Editing an antibody against Bacillus subtilis YqcD

The antibody covered a patch of YqcD, an uncharacterized protein from Bacillus subtilis, where a strand ran into a long loop and then the start of a helix. Along this stretch, exposed backbone and nonpolar side chains lay among acidic and basic ones.

The target sequence was: MNIGEAILFKYPTADPTKDFIVQNNGDGTPSYIAEWNIRAPIPTEAELKTWWEELQSTSAYEPPVQVDLLARELSQEKLARKQLEELNQTLGSELSKIKLQLLTLQGGQGS

The starting antibody Fv, with its heavy-chain and light-chain variable domains, was: VH: EVQLVQSGAEVKKPGESLKISCKGSGYTFTRYNIGWVRQMPGKGLEWMGIIYPENSITRYSPSFQGQVTISADKSITTAYLQWSSLKASDTAMYYCARSLGPGIFEYWGQGTLVTVSS VL: DIVMTQTPLSSPVTLGQPASISCRSSQSLLDSDGYNYLSWLQQRPGQPPRLLIYDASNRASGVPDRFSGSGAGTDFTLKISRVEAEDVGVYYCMQDKEKPFTFGGGTKVEIK

Predicted starting complex, target first:
Amino acid sequence: MNIGEAILFKYPTADPTKDFIVQNNGDGTPSYIAEWNIRAPIPTEAELKTWWEELQSTSAYEPPVQVDLLARELSQEKLARKQLEELNQTLGSELSKIKLQLLTLQGGQGS
Amino acid sequence: EVQLVQSGAEVKKPGESLKISCKGSGYTFTRYNIGWVRQMPGKGLEWMGIIYPENSITRYSPSFQGQVTISADKSITTAYLQWSSLKASDTAMYYCARSLGPGIFEYWGQGTLVTVSS
Amino acid sequence: DIVMTQTPLSSPVTLGQPASISCRSSQSLLDSDGYNYLSWLQQRPGQPPRLLIYDASNRASGVPDRFSGSGAGTDFTLKISRVEAEDVGVYYCMQDKEKPFTFGGGTKVEIK
Repeated sequence: MNIGEAILFKYPTADPTKDFIVQNNGDGTPSYIAEWNIRAPIPTEAELKTWWEELQSTSAYEPPVQVDLLARELSQEKLARKQLEELNQTLGSELSKIKLQLLTLQGGQGS
Repeated sequence: EVQLVQSGAEVKKPGESLKISCKGSGYTFTRYNIGWVRQMPGKGLEWMGIIYPENSITRYSPSFQGQVTISADKSITTAYLQWSSLKASDTAMYYCARSLGPGIFEYWGQGTLVTVSS
Repeated sequence: DIVMTQTPLSSPVTLGQPASISCRSSQSLLDSDGYNYLSWLQQRPGQPPRLLIYDASNRASGVPDRFSGSGAGTDFTLKISRVEAEDVGVYYCMQDKEKPFTFGGGTKVEIK
């Protein structure tokens, strides 16, 4: 089950780089919803499974082709890049706080 | 009926630790995010951060990152806000709120007044 | 951070007359999903905030129809068509498009 595709089936206008984040820890545990910013309750696993099954039954079924796999990889890379940008902004914000605190302790205040 | 019931008012001294709670009832706790909002005496509202209760992933306002810890225990449907070392400037009213999506805060706790004085 | 600027700071209003509160954001709150990520909150004296309006114009459950929200992009307005005594309090706009979520400075509505 691809939970990202199930979510987009239910919420076709959602932005998969902002409105929800699906992560996999790479340790053999299942993928999970890491962030939920859609204006609806966070779906249960049963709801995700139902949406996934509905998607399979309403689509012209074909196995993924290489072009589809590359498109999915590109989407994942774009999401990963956005997550890194958000982390960098968070780290920059924390460094600025630490820098201000250090300048205050050293008898000066600066920007 | 959806309710967020916060722990009672606290009077503390600088340097003490504190953990306040927000218990949700009347809904499935893990289907909604919980945000924390500060209101300093006579001042406006400030968003502190949000927690995604299923996985306990948190996002903080930069102003509060490293100043507080937001956590949750989904087994007892409770979110927490905690300080390791309180300052007088932490004197404020603290609200929890349940969000639909990122920040549509439909339901609010009654608030917890925290007073920190020497 | 998205800066939210409310005007006026205080709005004394005669009972039964309209009130209008303005909120301006430093960046567009319209997202690719077509929604404006703007909420209006009411805080009555001694009470927690209460959601009035979400997505710029949608009334929350249980909110009287004398409250209406309008605007898009960077300019938003909350209107109270006929102010009642129970409407006294401070009103906040809030954006939830980008973290950190930010509030306007508040507008105090009072009966003169």

Residues are numbered sequentially along each chain, not by an antibody numbering scheme. Nothing was measured: every structure was predicted, and every effect on binding was a model's judgment of that interface.

At the start, the heavy chain made most of the contacts. Heavy-chain Tyr52, Ile57 and Arg59 lay along the target strand, and heavy-chain Leu100 rested on the target loop from Arg39 to Pro41. Heavy-chain Arg31 reached the helix to form a salt bridge, a close pairing of opposite charges, with target Glu47. Several light-chain residues gathered around target Arg39. Each mutant was made from, and compared with, the best design so far, called the incumbent.

The first mutant changed light-chain Asp55 to Glu, and predicted affinity stayed about level. Both acids lay against target Arg39 and formed a salt bridge with it, so the extra methylene apparently added little. The starting design remained the incumbent.

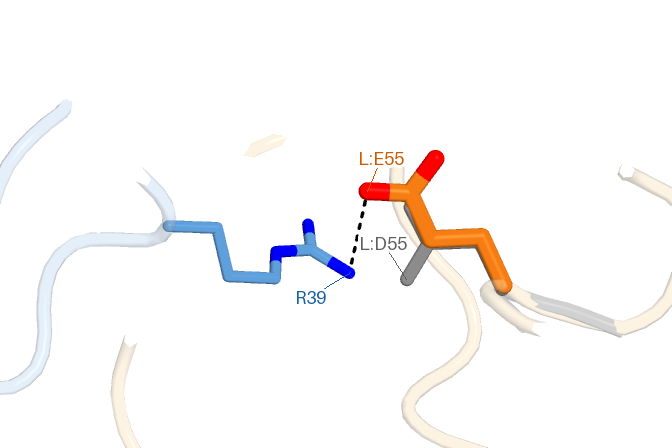
Light-chain Asp55 to Glu is shown with target Arg39, with the old side chain gray, the new one orange and the target's residues blue. Only one of the repeated predictions is pictured each time, with dashes for its possible hydrogen bonds; the text follows the consensus of the predictions, so the two can differ.

Heavy-chain Tyr32 to Ile, together with heavy-chain Ile104 to Asp, came out behind in the prediction. The tyrosine had rested on target Pro41, and the original isoleucine on target Arg39. The model could not place this mutant reliably, so its contacts offered no explanation. Aromatic rings often stack well on proline, and losing that may have mattered, but either edit could have been responsible.

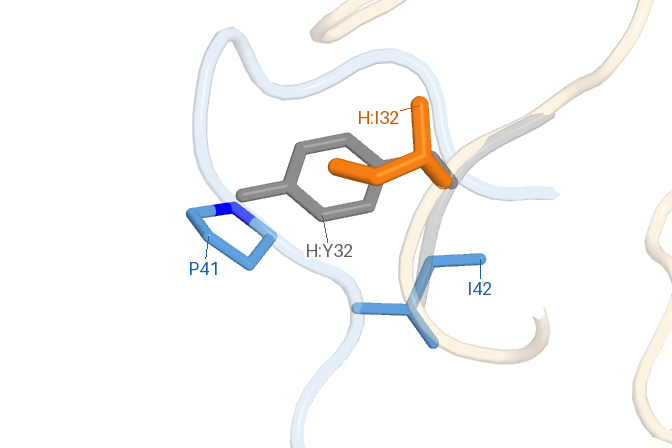
Heavy-chain Tyr32 to Ile is shown with target Pro41 and Ile42.

The next mutant combined heavy-chain Glu54 to Val, heavy-chain Ile57 to Trp and light-chain Asp33 to Leu, and was about as likely to bind as the incumbent, by the model. The tryptophan kept the contact with target Ala34 and added target Gln23 and Tyr32, the valine only grazed the target, and the leucine removed a negative charge near target Asp19. However, the antibody shifted, and heavy-chain Tyr52 lost its packing against target Trp36 and its hydrogen bond to target Asn37. Gains and losses may have cancelled, and the edits were not kept.

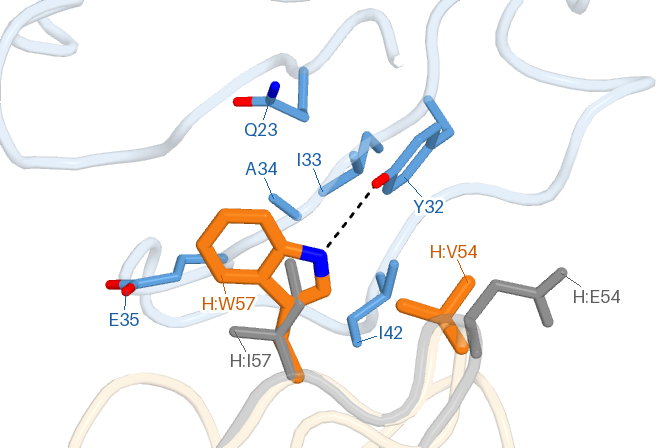
Heavy-chain Ile57 to Trp and Glu54 to Val are shown with target Gln23, Tyr32 through Glu35, and Ile42.

Heavy-chain Asn55 to Gln, heavy-chain Pro102 to Thr and light-chain Asp33 to Leu gave a large predicted gain. The glutamine lay against target Tyr32, whereas the asparagine had hydrogen-bonded to the backbone of target Ile33. The threonine, like the proline, sat against target Asn37. The leucine brushed target Thr13 and removed the likely repulsion from target Asp19. Elsewhere, heavy-chain Tyr52 and Pro53 gained packing against target Ala34 and Ile42 respectively, although a backbone hydrogen bond to target Ile38 and a salt bridge to target Lys18 were lost. Closer packing and less repulsion plausibly outweighed those losses, but no single edit could be credited. This mutant became the incumbent.

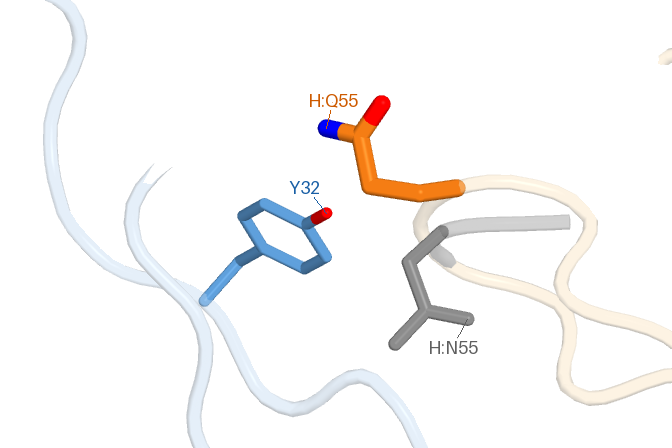
Heavy-chain Asn55 to Gln is shown with target Tyr32.

With heavy-chain Glu54 to Val and light-chain Lys99 to Leu, predicted affinity rose. The glutamate had skimmed target Tyr32 and Ile33, and the valine skimmed target Ile33 and Ile42. The lysine had just reached target Asn37, while the leucine made no lasting contact. Valine may have suited its nonpolar neighbours better than an acid did, but such faint contacts did not explain the gain. Both edits were carried forward.

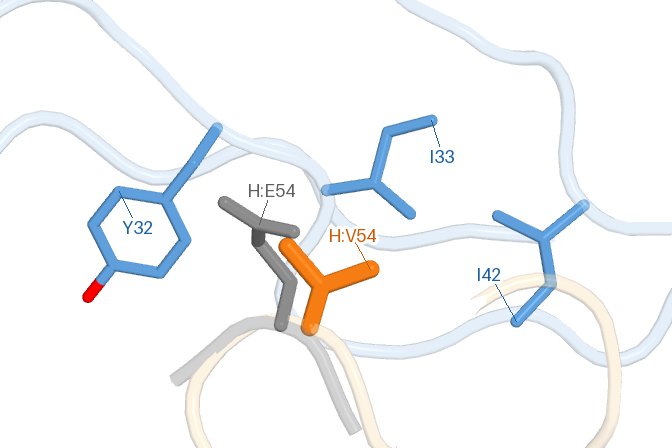
Heavy-chain Glu54 to Val is shown with target Tyr32, Ile33 and Ile42.

Three heavy-chain edits, Arg31 to Ile, Pro53 to Ala and Arg59 to Tyr, produced a large predicted loss and were discarded. The arginines had formed salt bridges with target Glu47 and Glu35, and the proline had touched target Ile42. No dependable arrangement of the complex emerged. Removing positive partners at both ends of the patch was a plausible cause.

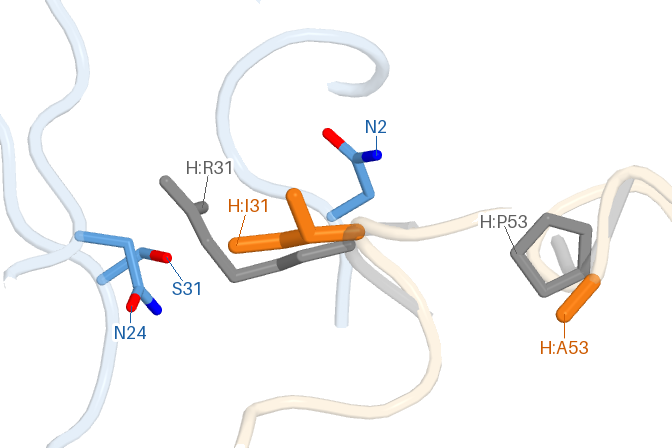
Heavy-chain Arg31 to Ile and Pro53 to Ala are shown with target Asn2, Asn24 and Ser31.

Changing heavy-chain Leu100 to Gly and light-chain Leu33 back to Asp made predicted affinity fall sharply. The heavy-chain leucine had covered target Arg39, Ala40 and Pro41, and glycine, with no side chain, held none of them. Nearby heavy-chain Thr102 and Ile104 also lost their packing, and the light-chain contact with target Thr13 faded. Uncovering the loop probably hurt, though the restored acid may have contributed. The incumbent stood.

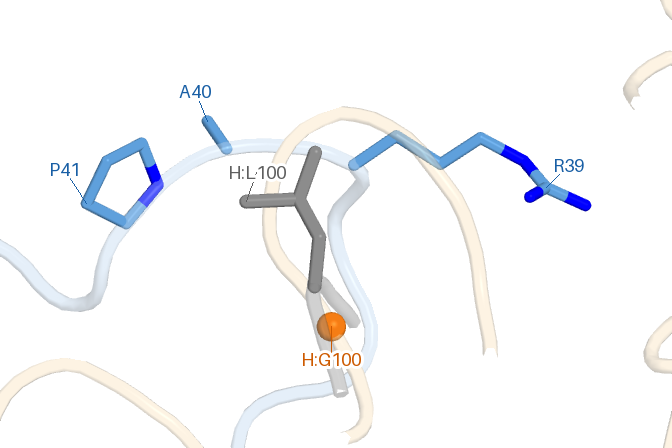
Heavy-chain Leu100 to Gly is shown with target Arg39, Ala40 and Pro41.

Heavy-chain Arg31 to Lys with light-chain Tyr37 to Glu roughly tied the incumbent in the prediction. Lysine reproduced the arginine's contacts, including the salt bridge to target Glu47, suggesting that either long, positive side chain could serve. The glutamate formed a salt bridge with target Arg39, which the tyrosine had hardly reached. Surface salt bridges often add little, because both charges give up contact with water. Neither edit was retained.

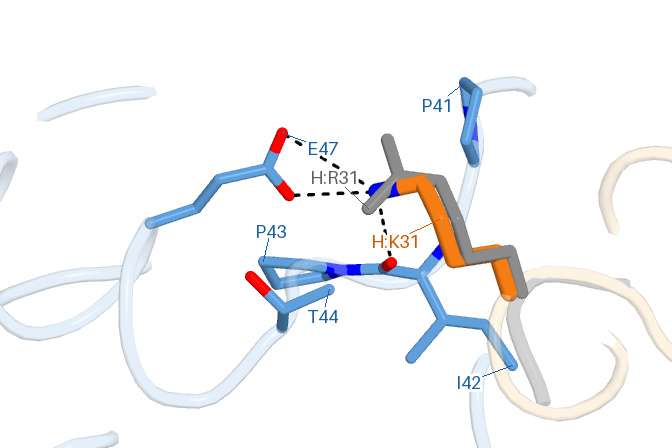
Heavy-chain Arg31 to Lys is shown with target Pro41 through Thr44 and Glu47.

Heavy-chain Tyr52 to Asn left the antibody far less likely to bind, by the model, and was dropped. The tyrosine had lain along target Ala34 through Asn37 and hydrogen-bonded to that asparagine. The smaller replacement bonded to the backbone of target Ile33 and Ala34 but lost the packing, as did neighbouring heavy-chain Pro53 and Ile57. New hydrogen bonds apparently could not replace the ring's broad coverage.

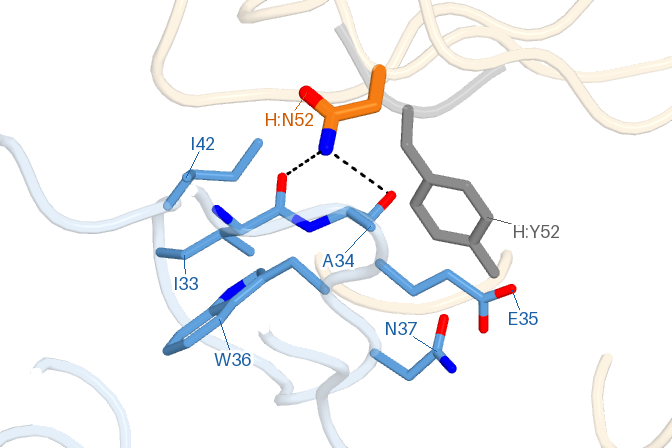
Heavy-chain Tyr52 to Asn is shown with target Ile33 through Asn37 and Ile42.

A mutant carrying heavy-chain Arg31 to Ile, Asn33 to Tyr and Leu100 to Tyr came out far behind in the prediction and was set aside. The original residues had supplied, in order, the salt bridge to target Glu47, a hydrogen bond to the backbone of target Trp36, and cover for the target loop. The mutant's placement was too uncertain to interpret. Lost charge or crowding by the new rings could have been to blame.

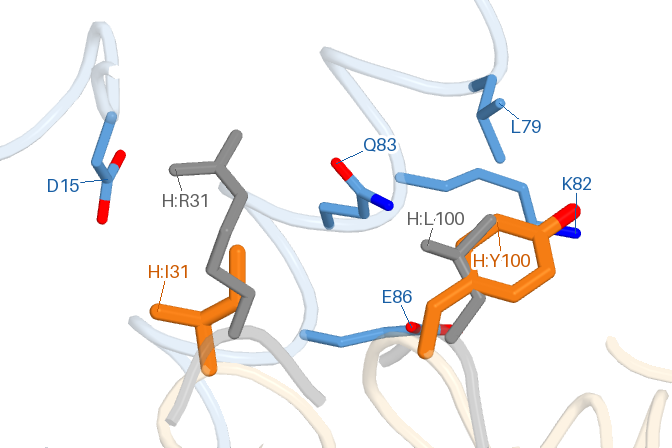
Heavy-chain Leu100 to Tyr and Arg31 to Ile are shown with target Asp15, Leu79, Lys82, Gln83 and Glu86.

For heavy-chain Gly101 to Val, predicted affinity fell steeply. The glycine had only lightly touched target Trp36 through Ala40, yet with valine the model found no convincing way to seat the antibody. Glycine fits tight spaces and allows backbone angles that a branched residue resists, and either property may have been needed here. Faint contacts, then, did not mean spare room. The glycine stayed.

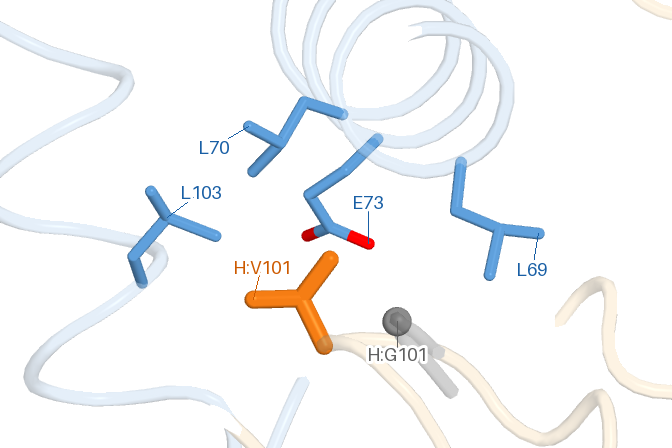
Heavy-chain Gly101 to Val is shown with target Leu69, Leu70, Glu73 and Leu103.

Heavy-chain Tyr52 to Ile brought a large predicted loss, leaving the incumbent in place. Tyrosine had spanned the target strand and bonded to target Asn37, whereas the mutant yielded no trustworthy complex. Since both polar asparagine and nonpolar isoleucine fared badly, the position seemed to need the reach and flat face of the ring, perhaps with its hydroxyl.

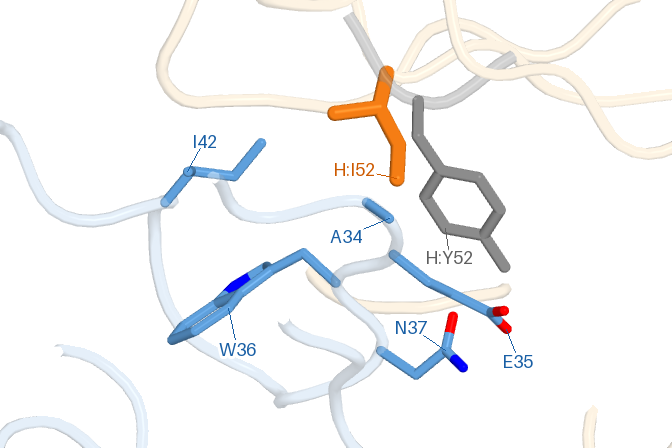
Heavy-chain Tyr52 to Ile is shown with target Ala34 through Asn37 and Ile42.

Pairing heavy-chain Arg31 to Phe with heavy-chain Gln55 to Ser made binding much less likely, by the model. Phenylalanine still lay against target Pro41 and Thr44 and kept the backbone-to-backbone bond with target Ile42. It lost the arginine's side-chain hydrogen bond to that residue and the salt bridge to target Glu47. The serine kept contact with target Tyr32 and added a hydrogen bond to target Ala34. This pointed toward the arginine's missing polar contacts, without clearing the serine. Both edits were dropped.

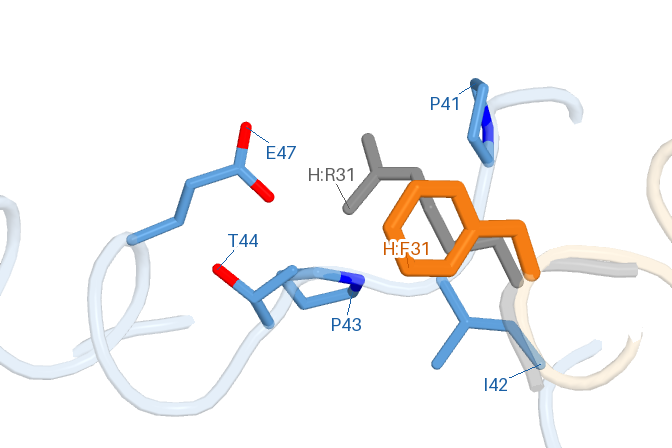
Heavy-chain Arg31 to Phe is shown with target Pro41 through Thr44 and Glu47.

Heavy-chain Ile57 to Trp came out ahead in the prediction and joined the incumbent. Isoleucine had touched only target Ala34. Tryptophan also spread across target Ile21, Gln23 and Glu35 and hydrogen-bonded to target Tyr32, so its broad ring and NH group appeared well matched to this strand surface. The same edit had earlier been part of a mutant with no predicted gain, where its companions or the shifted pose may have masked a benefit.

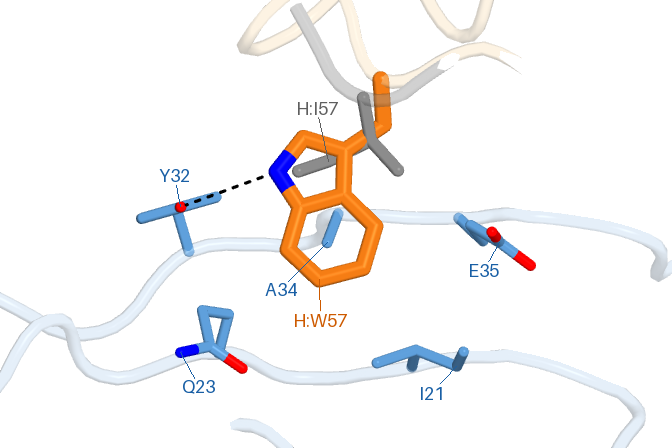
Heavy-chain Ile57 to Trp is shown with target Ile21, Gln23, Tyr32, Ala34 and Glu35.

After heavy-chain Arg31 to Lys, Trp57 back to Ile and Leu100 to Arg, predicted affinity fell a long way. Lysine kept the salt bridge to target Glu47, but isoleucine retreated to target Ala34 alone. The new arginine contacted target Arg39 and Ala40, bringing like charges together, and neither it nor the lysine covered target Pro41. Lysine had been tolerated before, so the other edits were the likelier causes. None was kept.

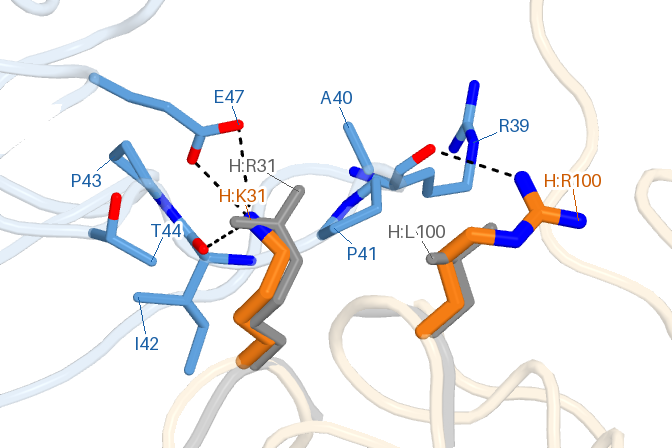
Heavy-chain Arg31 to Lys and Leu100 to Arg are shown with target Arg39 through Thr44 and Glu47.

Heavy-chain Tyr52 to Asn, heavy-chain Arg59 to Gln and light-chain Leu33 to Met together gave a large predicted loss, and the incumbent held. Asparagine again traded the ring's packing for hydrogen bonds to the target backbone. Glutamine replaced the salt bridge to target Glu35 with a hydrogen bond, while methionine touched target Thr13 as leucine had. The tyrosine edit had been very costly alone, so the result said little about the others.

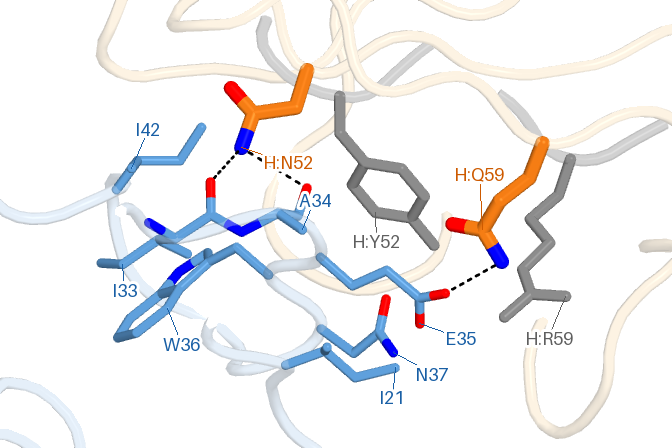
Heavy-chain Tyr52 to Asn and Arg59 to Gln are shown with target Ile21, Ile33 through Asn37, and Ile42.

Light-chain Asn36 to Asp left predicted affinity essentially unchanged. The asparagine had made no stable contact, and the aspartate formed a salt bridge with target Lys82, outside the main patch. An added charge pair again seemed to offer little, and the edit was not adopted.

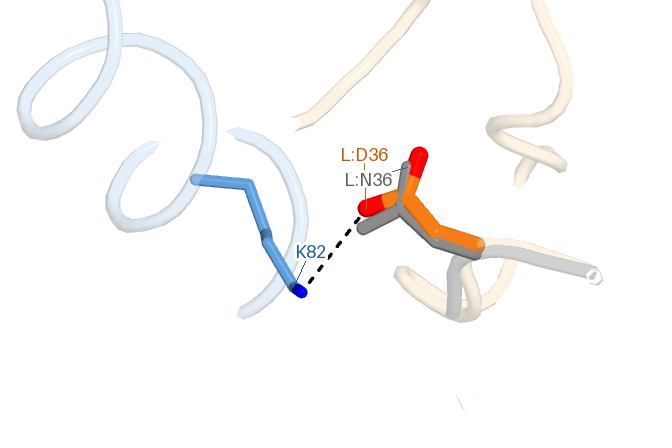
Light-chain Asn36 to Asp is shown with target Lys82.

The best design overall was the incumbent formed when heavy-chain Ile57 to Trp was made alone. It also carried heavy-chain Glu54 to Val, Asn55 to Gln and Pro102 to Thr, and light-chain Asp33 to Leu and Lys99 to Leu. It came out far ahead of the start in the prediction, with a confidently modelled interface.

Its sequence was: VH: EVQLVQSGAEVKKPGESLKISCKGSGYTFTRYNIGWVRQMPGKGLEWMGIIYPVQSWTRYSPSFQGQVTISADKSITTAYLQWSSLKASDTAMYYCARSLGTGIFEYWGQGTLVTVSS VL: DIVMTQTPLSSPVTLGQPASISCRSSQSLLDSLGYNYLSWLQQRPGQPPRLLIYDASNRASGVPDRFSGSGAGTDFTLKISRVEAEDVGVYYCMQDKELPFTFGGGTKVEIK

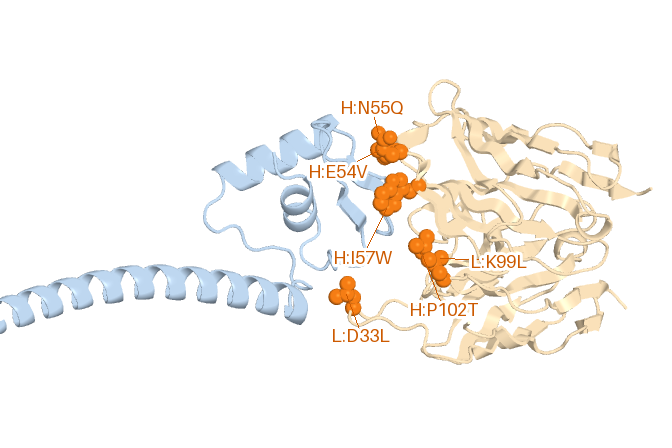
The whole final complex is shown with the target pale blue, the antibody pale orange and the side chains that differ from the start as orange spheres.

Against this target, the predictions favored a heavy chain with aromatic side chains on the strands: tyrosine at position 52 and tryptophan at 57. Along the target loop they favored glycine at heavy-chain 101. Single edits supported each of those choices. Evidence from combined edits also favored nonpolar leucine at heavy-chain 100, arginine or lysine at heavy-chain 31 facing target Glu47 and, less certainly, arginine at heavy-chain 59 facing target Glu35. Around this core, the uncharged heavy-chain Val54, Gln55 and Thr102 and light-chain Leu33 and Leu99 were favored only in groups.

The predictions argued against trading the ring at heavy-chain 52 for a smaller side chain, adding bulk at heavy-chain 101, putting glycine, tyrosine or arginine at heavy-chain 100, or removing the positive partners of the target's glutamates. Extra light-chain salt bridges brought no evident predicted gain.